The target is a carrier domain-containing protein from Actinomycetes.

Target sequence: MPQHDTRPEPDHQRVEDTVLDLLAEILYVERDTVRSDTEFTAQGLDSILAVEYLAQVHEALGVKVTLEELHDLGTPGALAARVRQAPAGTGAGHGPHREGREGAV

Starting binder sequence: SSSVRKRWDAAAAKYGGDQDVIIRIILREVGEAELLDFIEDFYLRKIARSSSPGTRRRIRRRMRLFLRRIERLAAEQ

A model of the two together, with the target as the first chain:
């Protein structure tokens, strides 16, 4: 079975990349301007965009986070750590799946 | 308005990424017209501050999707 994964990525790096990618998209800024160690509010995330951001985080990573939690976490790095600690079994990857055809392969 | 924003912030503090729950709460408290005006004004201000035509198109598309989501949820109530 040929494999194309020449660069395996750890799950925690993938989570942080996703958290930052989504943040850049929500803020309408270039990916390289968002910082893992800078407060969400200092980067321009207001409550309207934050709700949308957290909805996208839930859809992509399976973790529900409230705005109060996001403010307590403070930074994208802390959010990524919070996501890695969440139980993965409750909804990981359940988003826009087609109905139940995953057993055939 | 500042009243809608205060209500949004309070609901978002509790329900965060569950956008539909937040929208339903605000719809019950202030009604569809006020919420639509609030969200539209928010996004129009972001569009006005953007200098890139591509970014303005992206923001406008997101605004339309958000407004349509509010309308759909209002029709369900």

All structures and effects described here were predicted by a model, and none was measured in an experiment.

The first step made two substitutions in the binder, Q19L and Y43F. Gln19, in helix 2, lay against the target's Val51, and Tyr43, in helix 3, hydrogen-bonded to the target's Glu52. Predicted affinity decreased. Leu19 still met Val51, but Phe43 only grazed target Tyr28 and Glu52. Losing the hydroxyl and its hydrogen bond may have been the cost, though neither substitution was tried alone.

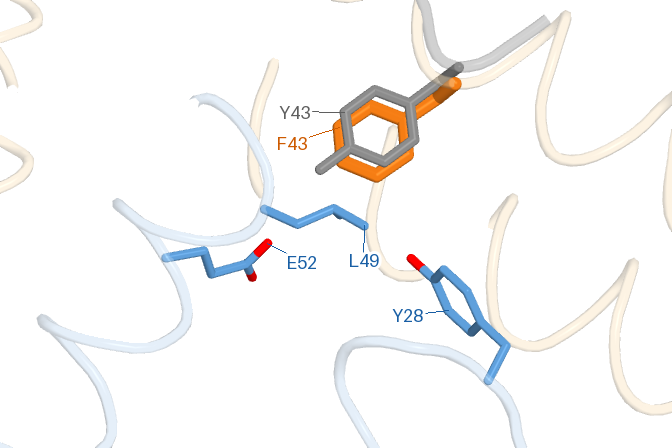
Y43F near target Tyr28, Leu49 and Glu52, with the old side chain gray, the new one orange and target residues blue. In every panel, a dashed line is a polar contact in that particular model; some don't hold up in repeat predictions, and the text doesn't count them.

The second step combined Y15E, at a helix 1 position with no stable target contact, and Y43A, at the partner of target Glu52. The pair was predicted to be highly damaging. Neither new residue held a contact, and the binder shifted. Its Ala12 lost a backbone hydrogen bond to target Leu67, while its Arg62 lost a hydrogen bond to Tyr28 and packing against Glu52, reaching the backbone of Glu25 instead. Removing two aromatic rings may have weakened the binder's own structure.

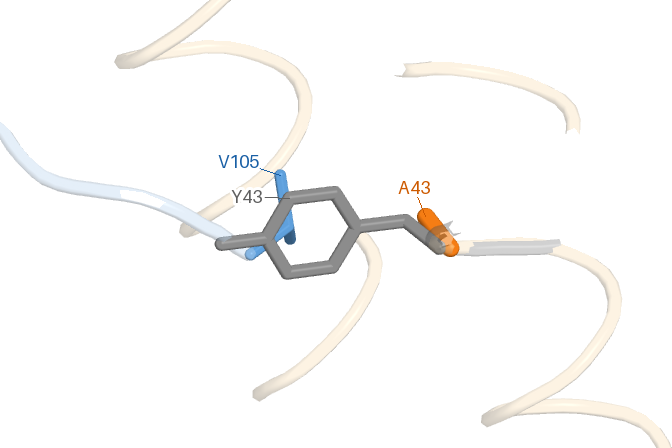
Y43A, with the old binder laid onto the new pose and target Val105 drawn.

Next came A33R, at a helix 3 alanine that did not engage the target. It was predicted to be neutral. Arg33 found no partner either, which probably explained the lack of effect, and the starting design remained the running best.

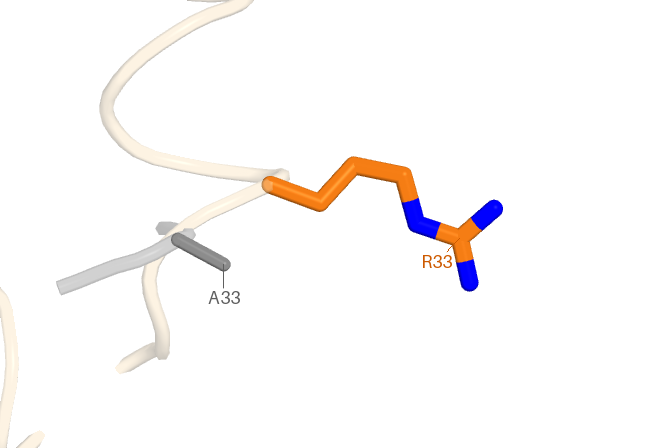
A33R, with no target residue near enough to be drawn.

D18T replaced the binder's Asp18, which sat in the loop after helix 1 and formed a salt bridge with target Lys64. The variant was inferior by the score. Thr18 merely brushed target Val51, and the backbone bond between binder Ala12 and target Leu67 disappeared. An uncharged threonine cannot form a salt bridge, and its branched side chain may also have suited the loop less well.

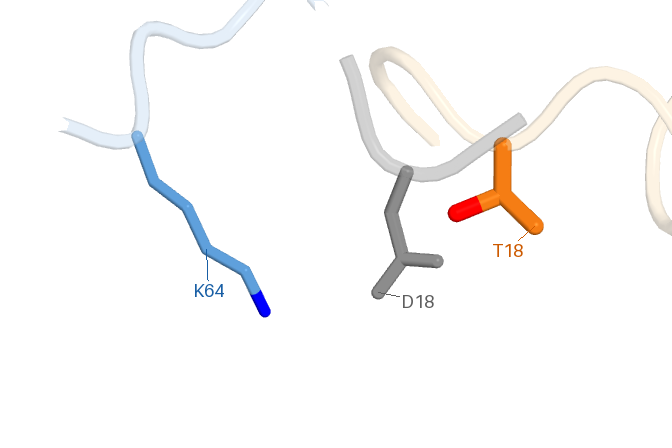
D18T beside target Lys64.

R62F followed, in helix 4. The binder's Arg62 hydrogen-bonded to target Tyr28, formed a salt bridge with Glu52 and rested against both. The substitution was predicted to be deleterious. Phe62 kept only the packing on Tyr28, and the binder's Ala12 again lost its backbone bond. A ring that carried neither charge nor hydrogen-bond donors was apparently a poor replacement near this acidic surface.

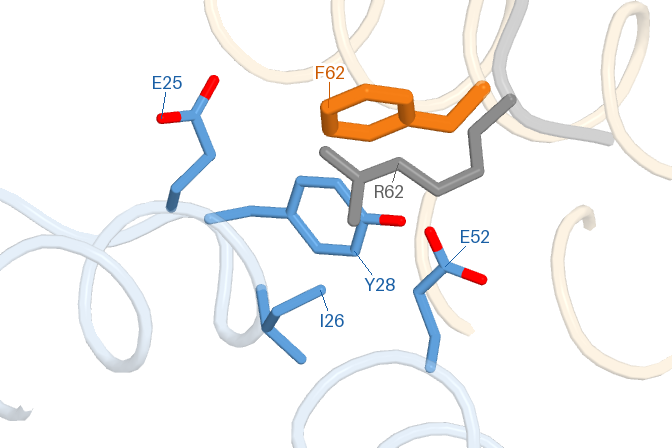
R62F among target Glu25, Ile26, Tyr28 and Glu52.

The sixth step made F38Y and K46M, both in helix 3. Phe38 lay on target Ile48, and Lys46 on target Tyr28 and Leu49. Predicted affinity increased, and this design became the running best. Tyr38 and Met46 kept the same partners. Methionine plausibly suited the nonpolar patch because it offered a flexible chain without a charge to bury, but the gain could not be assigned to either substitution.

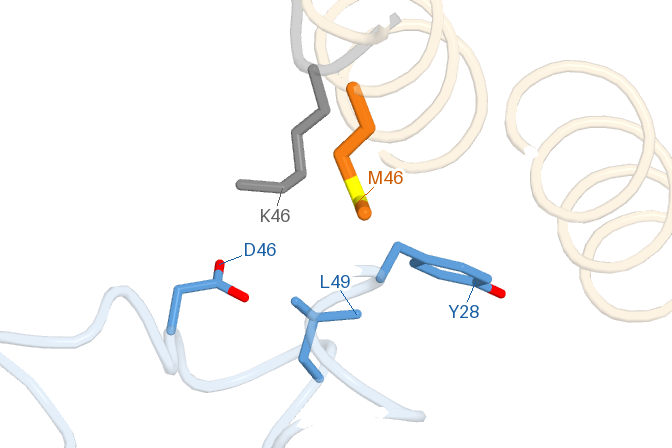
K46M with target Tyr28, Asp46 and Leu49.

On that background, Q19N was paired with I59R. The binder's Gln19 touched target Val51, and its Ile59, in helix 4, touched target Tyr28. The result was far inferior by the score. The model could not place the binder reliably, so no new contacts could be read. Asparagine may have been too short, or arginine too polar for a site that had held isoleucine.

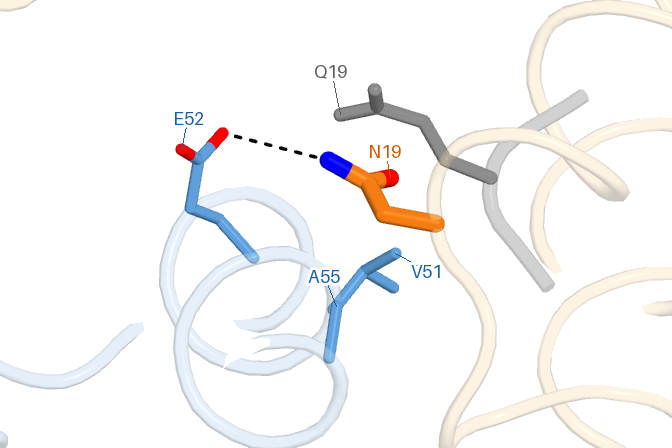
Q19N near target Val51, Glu52 and Ala55.

Q19K was then tried alone, again replacing the glutamine that lay against target Val51. It was predicted to be beneficial and was carried into the running best. Lys19 preserved the Val51 contact and added a salt bridge to target Glu52. Its hydrocarbon stem could cover the valine while its charged tip reached the glutamate, a combination that neither leucine nor asparagine could offer.

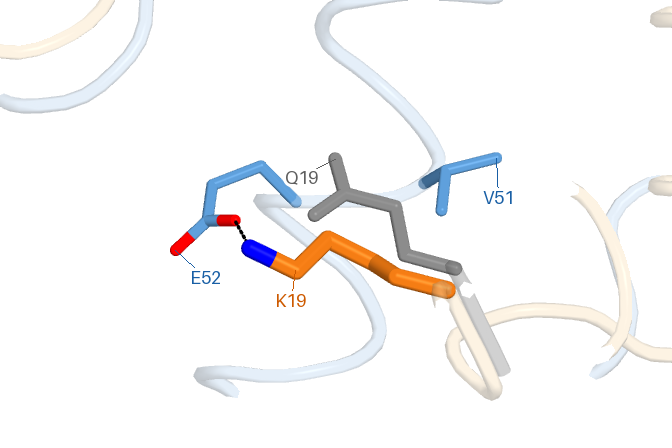
Q19K with target Val51 and Glu52.

W8K and A12S altered helix 1. The binder's Trp8 covered target Ser47, Ile48 and Val51 and hydrogen-bonded to the Ser47 backbone. Its Ala12 sat against target Leu67, joined to it by a backbone hydrogen bond. Predicted affinity decreased sharply, and no trustworthy binding arrangement emerged. Exchanging a broad aromatic ring for lysine seemed the likelier cause, although serine also brought a polar group to a nonpolar contact.

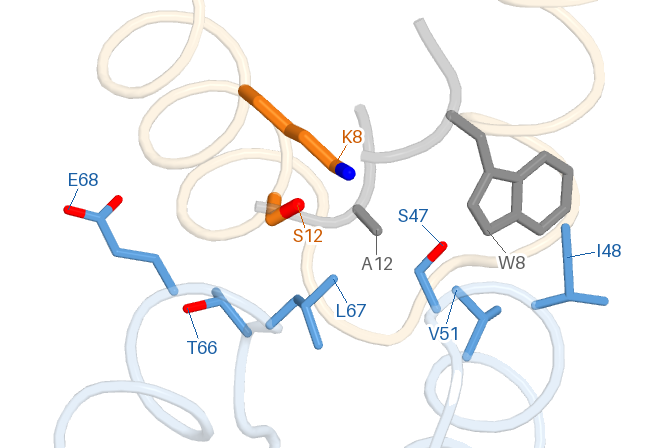
W8K and A12S laid onto the earlier design's pose, with target Ser47, Ile48, Val51, Thr66, Leu67 and Glu68.

The tenth step applied D18T to the current running best, in which Asp18 still paired with target Lys64. This time it was predicted to be strongly deleterious. Thr18 made only glancing contact with the lysine. A loss on two different backgrounds strengthened the inference that aspartate mattered here, through its charge, its fit in the loop or both.

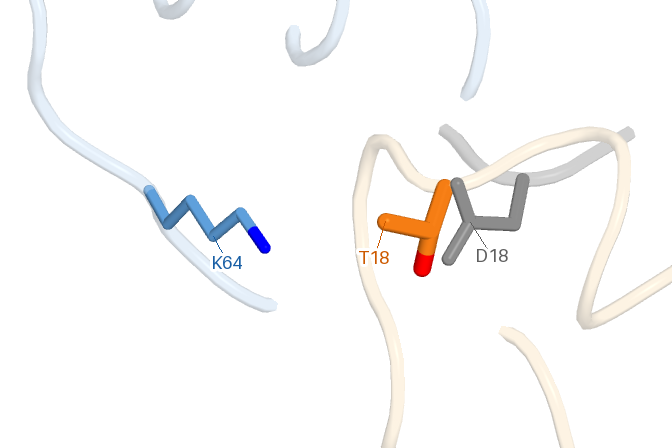
D18T next to target Lys64.

A12V changed the alanine that nestled against target Leu67 and bonded to its backbone. The model predicted it to be very damaging. Valine still touched Leu67, but the backbone bond was gone. So were the binder's Asp18 salt bridge to Lys64 and the contacts of its Lys19 and Ile22 with Val51. The branched side chain probably acted as a wedge where the chains needed to approach closely.

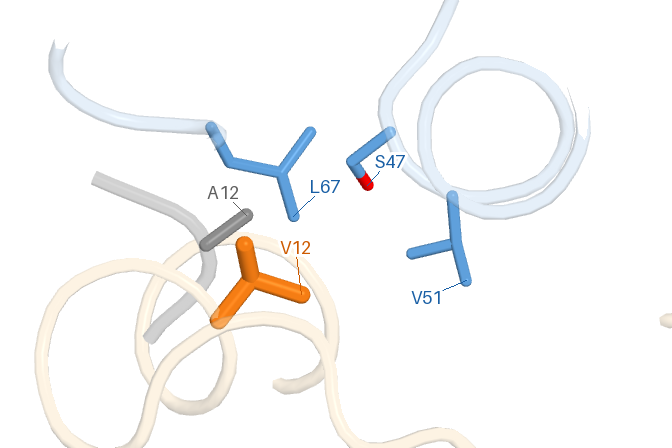
A12V with target Ser47, Val51 and Leu67.

F66L replaced a helix 4 phenylalanine that only skimmed target Ile48. It was predicted to be tolerated, and the running best stayed unchanged. Leu66 had no lasting contact, the binder's Tyr43 settled against target Ile48 and Leu49, and the bridge from binder Asp18 to Lys64 was lost. The new packing may have offset that loss, or the bridge may have been only part of what Asp18 contributed.

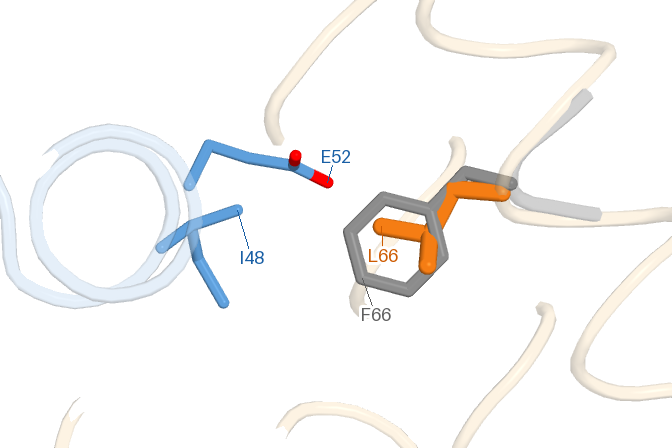
F66L near target Ile48 and Glu52.

I22R and I39V came together. The binder's Ile22, in helix 2, pressed on target Val51, and its Ile39, in helix 3, on target Ile48. Predicted affinity decreased steeply, and the placement of the binder became uncertain. One substitution put a charge into a hydrophobic contact and the other shortened a packing side chain, so either could have disturbed the middle of the interface.

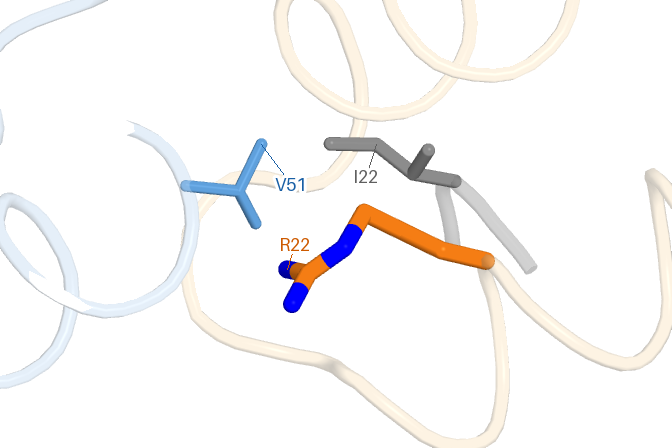
I22R beside target Val51.

The fourteenth step made S3R, I59M and E76Q. The binder's Ser3 and Glu76, near its two ends, had no regular target partners, while Ile59 leaned on target Tyr28. The set was predicted to be advantageous, and all three entered the running best. Met59 stayed on Tyr28, and Arg3 and Gln76 remained free, but the binder's Arg5 gained a salt bridge to target Asp46. Methionine may have fitted the ring better, or a more positive binder may have suited the acidic target. The step did not separate these possibilities.

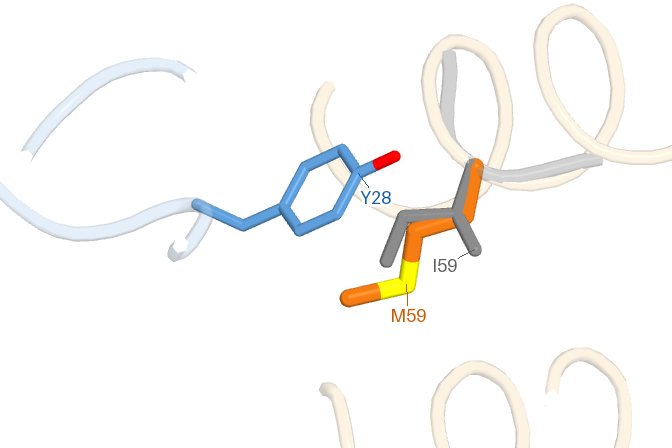
I59M against target Tyr28.

A12L, A13G and R62E were tried next. The binder's Ala12 held its close contact and backbone bond with target Leu67, and Ala13 hydrogen-bonded through its backbone to target Thr66. Arg62 now bonded to the target's Glu25 backbone and to Tyr28, on which it also lay. By the score, the variant was greatly inferior, and it yielded no dependable model of the complex. Leucine could have crowded a tight site, glycine could have loosened helix 1, and glutamate could have been repelled by nearby target acids.

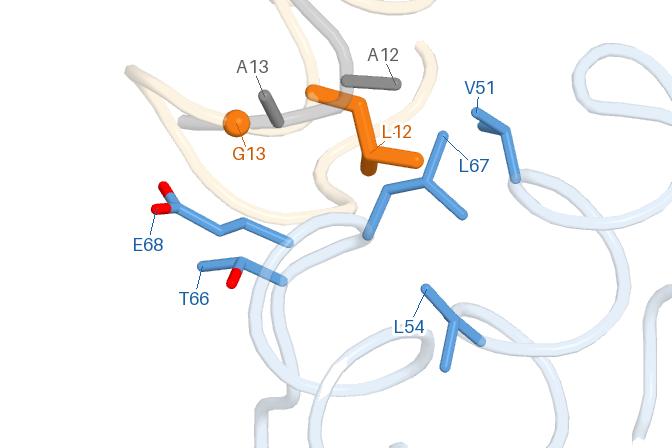
A12L and A13G laid onto the earlier design's pose, with target Val51, Leu54, Thr66, Leu67 and Glu68.

G17P was combined with Y38M. The binder's Gly17, in the loop, lightly touched target Val51, Leu54, Ala55 and Val65, and Tyr38 rested on target Ile48. Predicted affinity was essentially unchanged, and the pair was not kept. Pro17 packed against Leu54, Ala55 and Lys64, Met38 stayed on Ile48, and the binder's Arg5 also reached Ile48. The added contacts did not account for the flat result, unless they were balanced by loop strain or the loss of the aromatic ring.

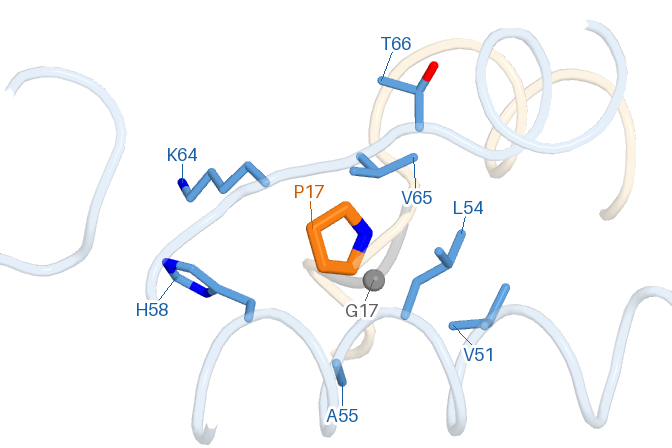
G17P with target Val51, Leu54, Ala55, His58, Lys64, Val65 and Thr66.

Another step grouped A13I, K14R and D18T. The binder's Ala13 had its backbone bond to target Thr66, Lys14 grazed that threonine, and Asp18 paired with target Lys64. The combination was predicted to be severely deleterious. Ile13 lay on target Glu68, Arg14 held no contact, and Thr18 only brushed Val51. The binder also lost the Arg5 bridge to Asp46 and the Ala12 backbone bond to Leu67. Given its earlier effects, D18T could have explained much of this, though the other two may have contributed.

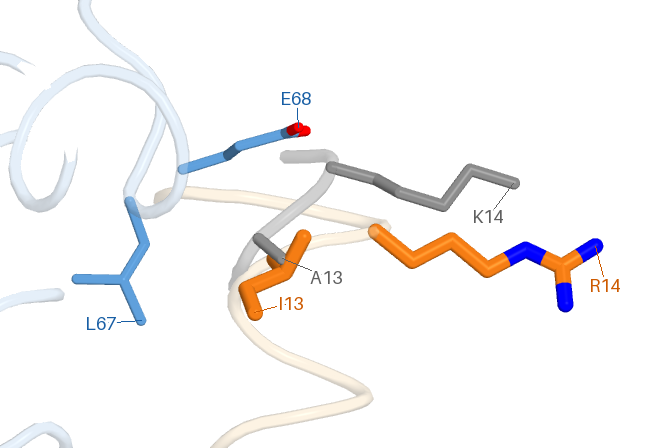
A13I and K14R near target Leu67 and Glu68.

A13M and T55V changed the binder's Ala13, the backbone partner of target Thr66, and its Thr55, which touched target Tyr28 from helix 4. Together they were predicted to be neutral and were not carried forward. Met13 traded the Thr66 bond for packing on Leu67 and Glu68, while Val55, similar in shape to threonine, stayed on Tyr28. Position 13 apparently had room for a long, flexible side chain.

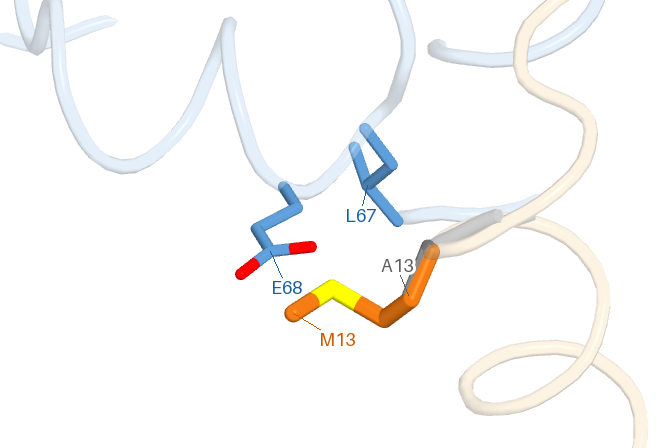
A13M with target Leu67 and Glu68.

R62K replaced the arginine that lay along target Tyr28 and hydrogen-bonded to it and to the Glu25 backbone. The substitution was predicted to be tolerated, leaving the running best as it was. Lys62 made only faint contact with Tyr28, so the hydrogen bonds appeared dispensable on this background. Set beside the phenylalanine and glutamate variants, this suggested that positive charge mattered more than exact contacts.

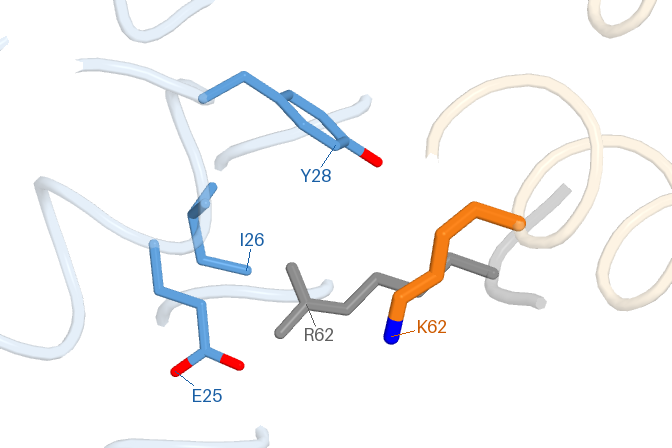
R62K near target Glu25, Ile26 and Tyr28.

The best design overall came from the fourteenth step and carried S3R, Q19K, F38Y, K46M, I59M and E76Q. It was far superior to the start by the score, and its interface was predicted with confidence.

Final binder sequence: SSRVRKRWDAAAAKYGGDKDVIIRIILREVGEAELLDYIEDFYLRMIARSSSPGTRRRMRRRMRLFLRRIERLAAQQ

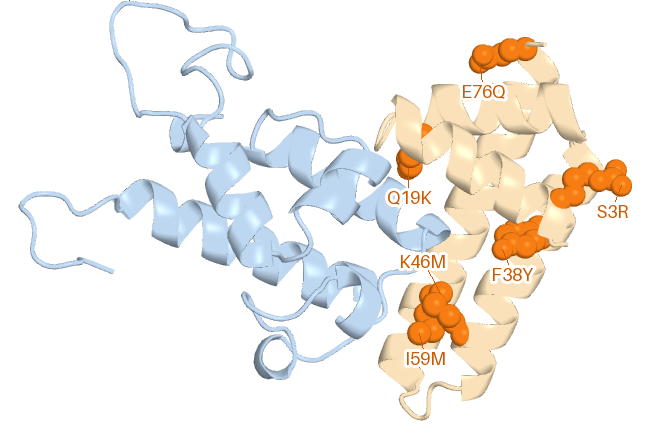
The whole final complex, with the target pale blue, the binder pale orange and the side chains that differ from the start as orange spheres.

The predictions favored a binder that covered the target's exposed hydrophobic residues. Binder Trp8, Ile22, Tyr38, Ile39 and Phe42 enclosed the patch formed by target Ile48, Leu49 and Val51, while Met46, Thr55 and Met59 met target Tyr28. Aromatic or other largely nonpolar side chains suited these sites. At binder position 12, the predictions favored alanine, small enough to allow the backbone bond to target Leu67.

Around that center, they favored matched polar groups: aspartate at binder position 18 facing target Lys64, lysine at 19 spanning Val51 and Glu52, and arginine or lysine at 62 near Glu25 and Tyr28. Binder Arg5, Asp9 and Arg58 also bonded to target Asp46, Ser47 and the Glu25 backbone, respectively, but were never varied.

The clearest things to avoid, according to the predictions, were added bulk at binder position 12, threonine at 18 and loss of the positive charge at 62. Variants that introduced a charge at 8, 22 or 59, or replaced Tyr43, also fared poorly, although each carried a second substitution that may have shared the blame.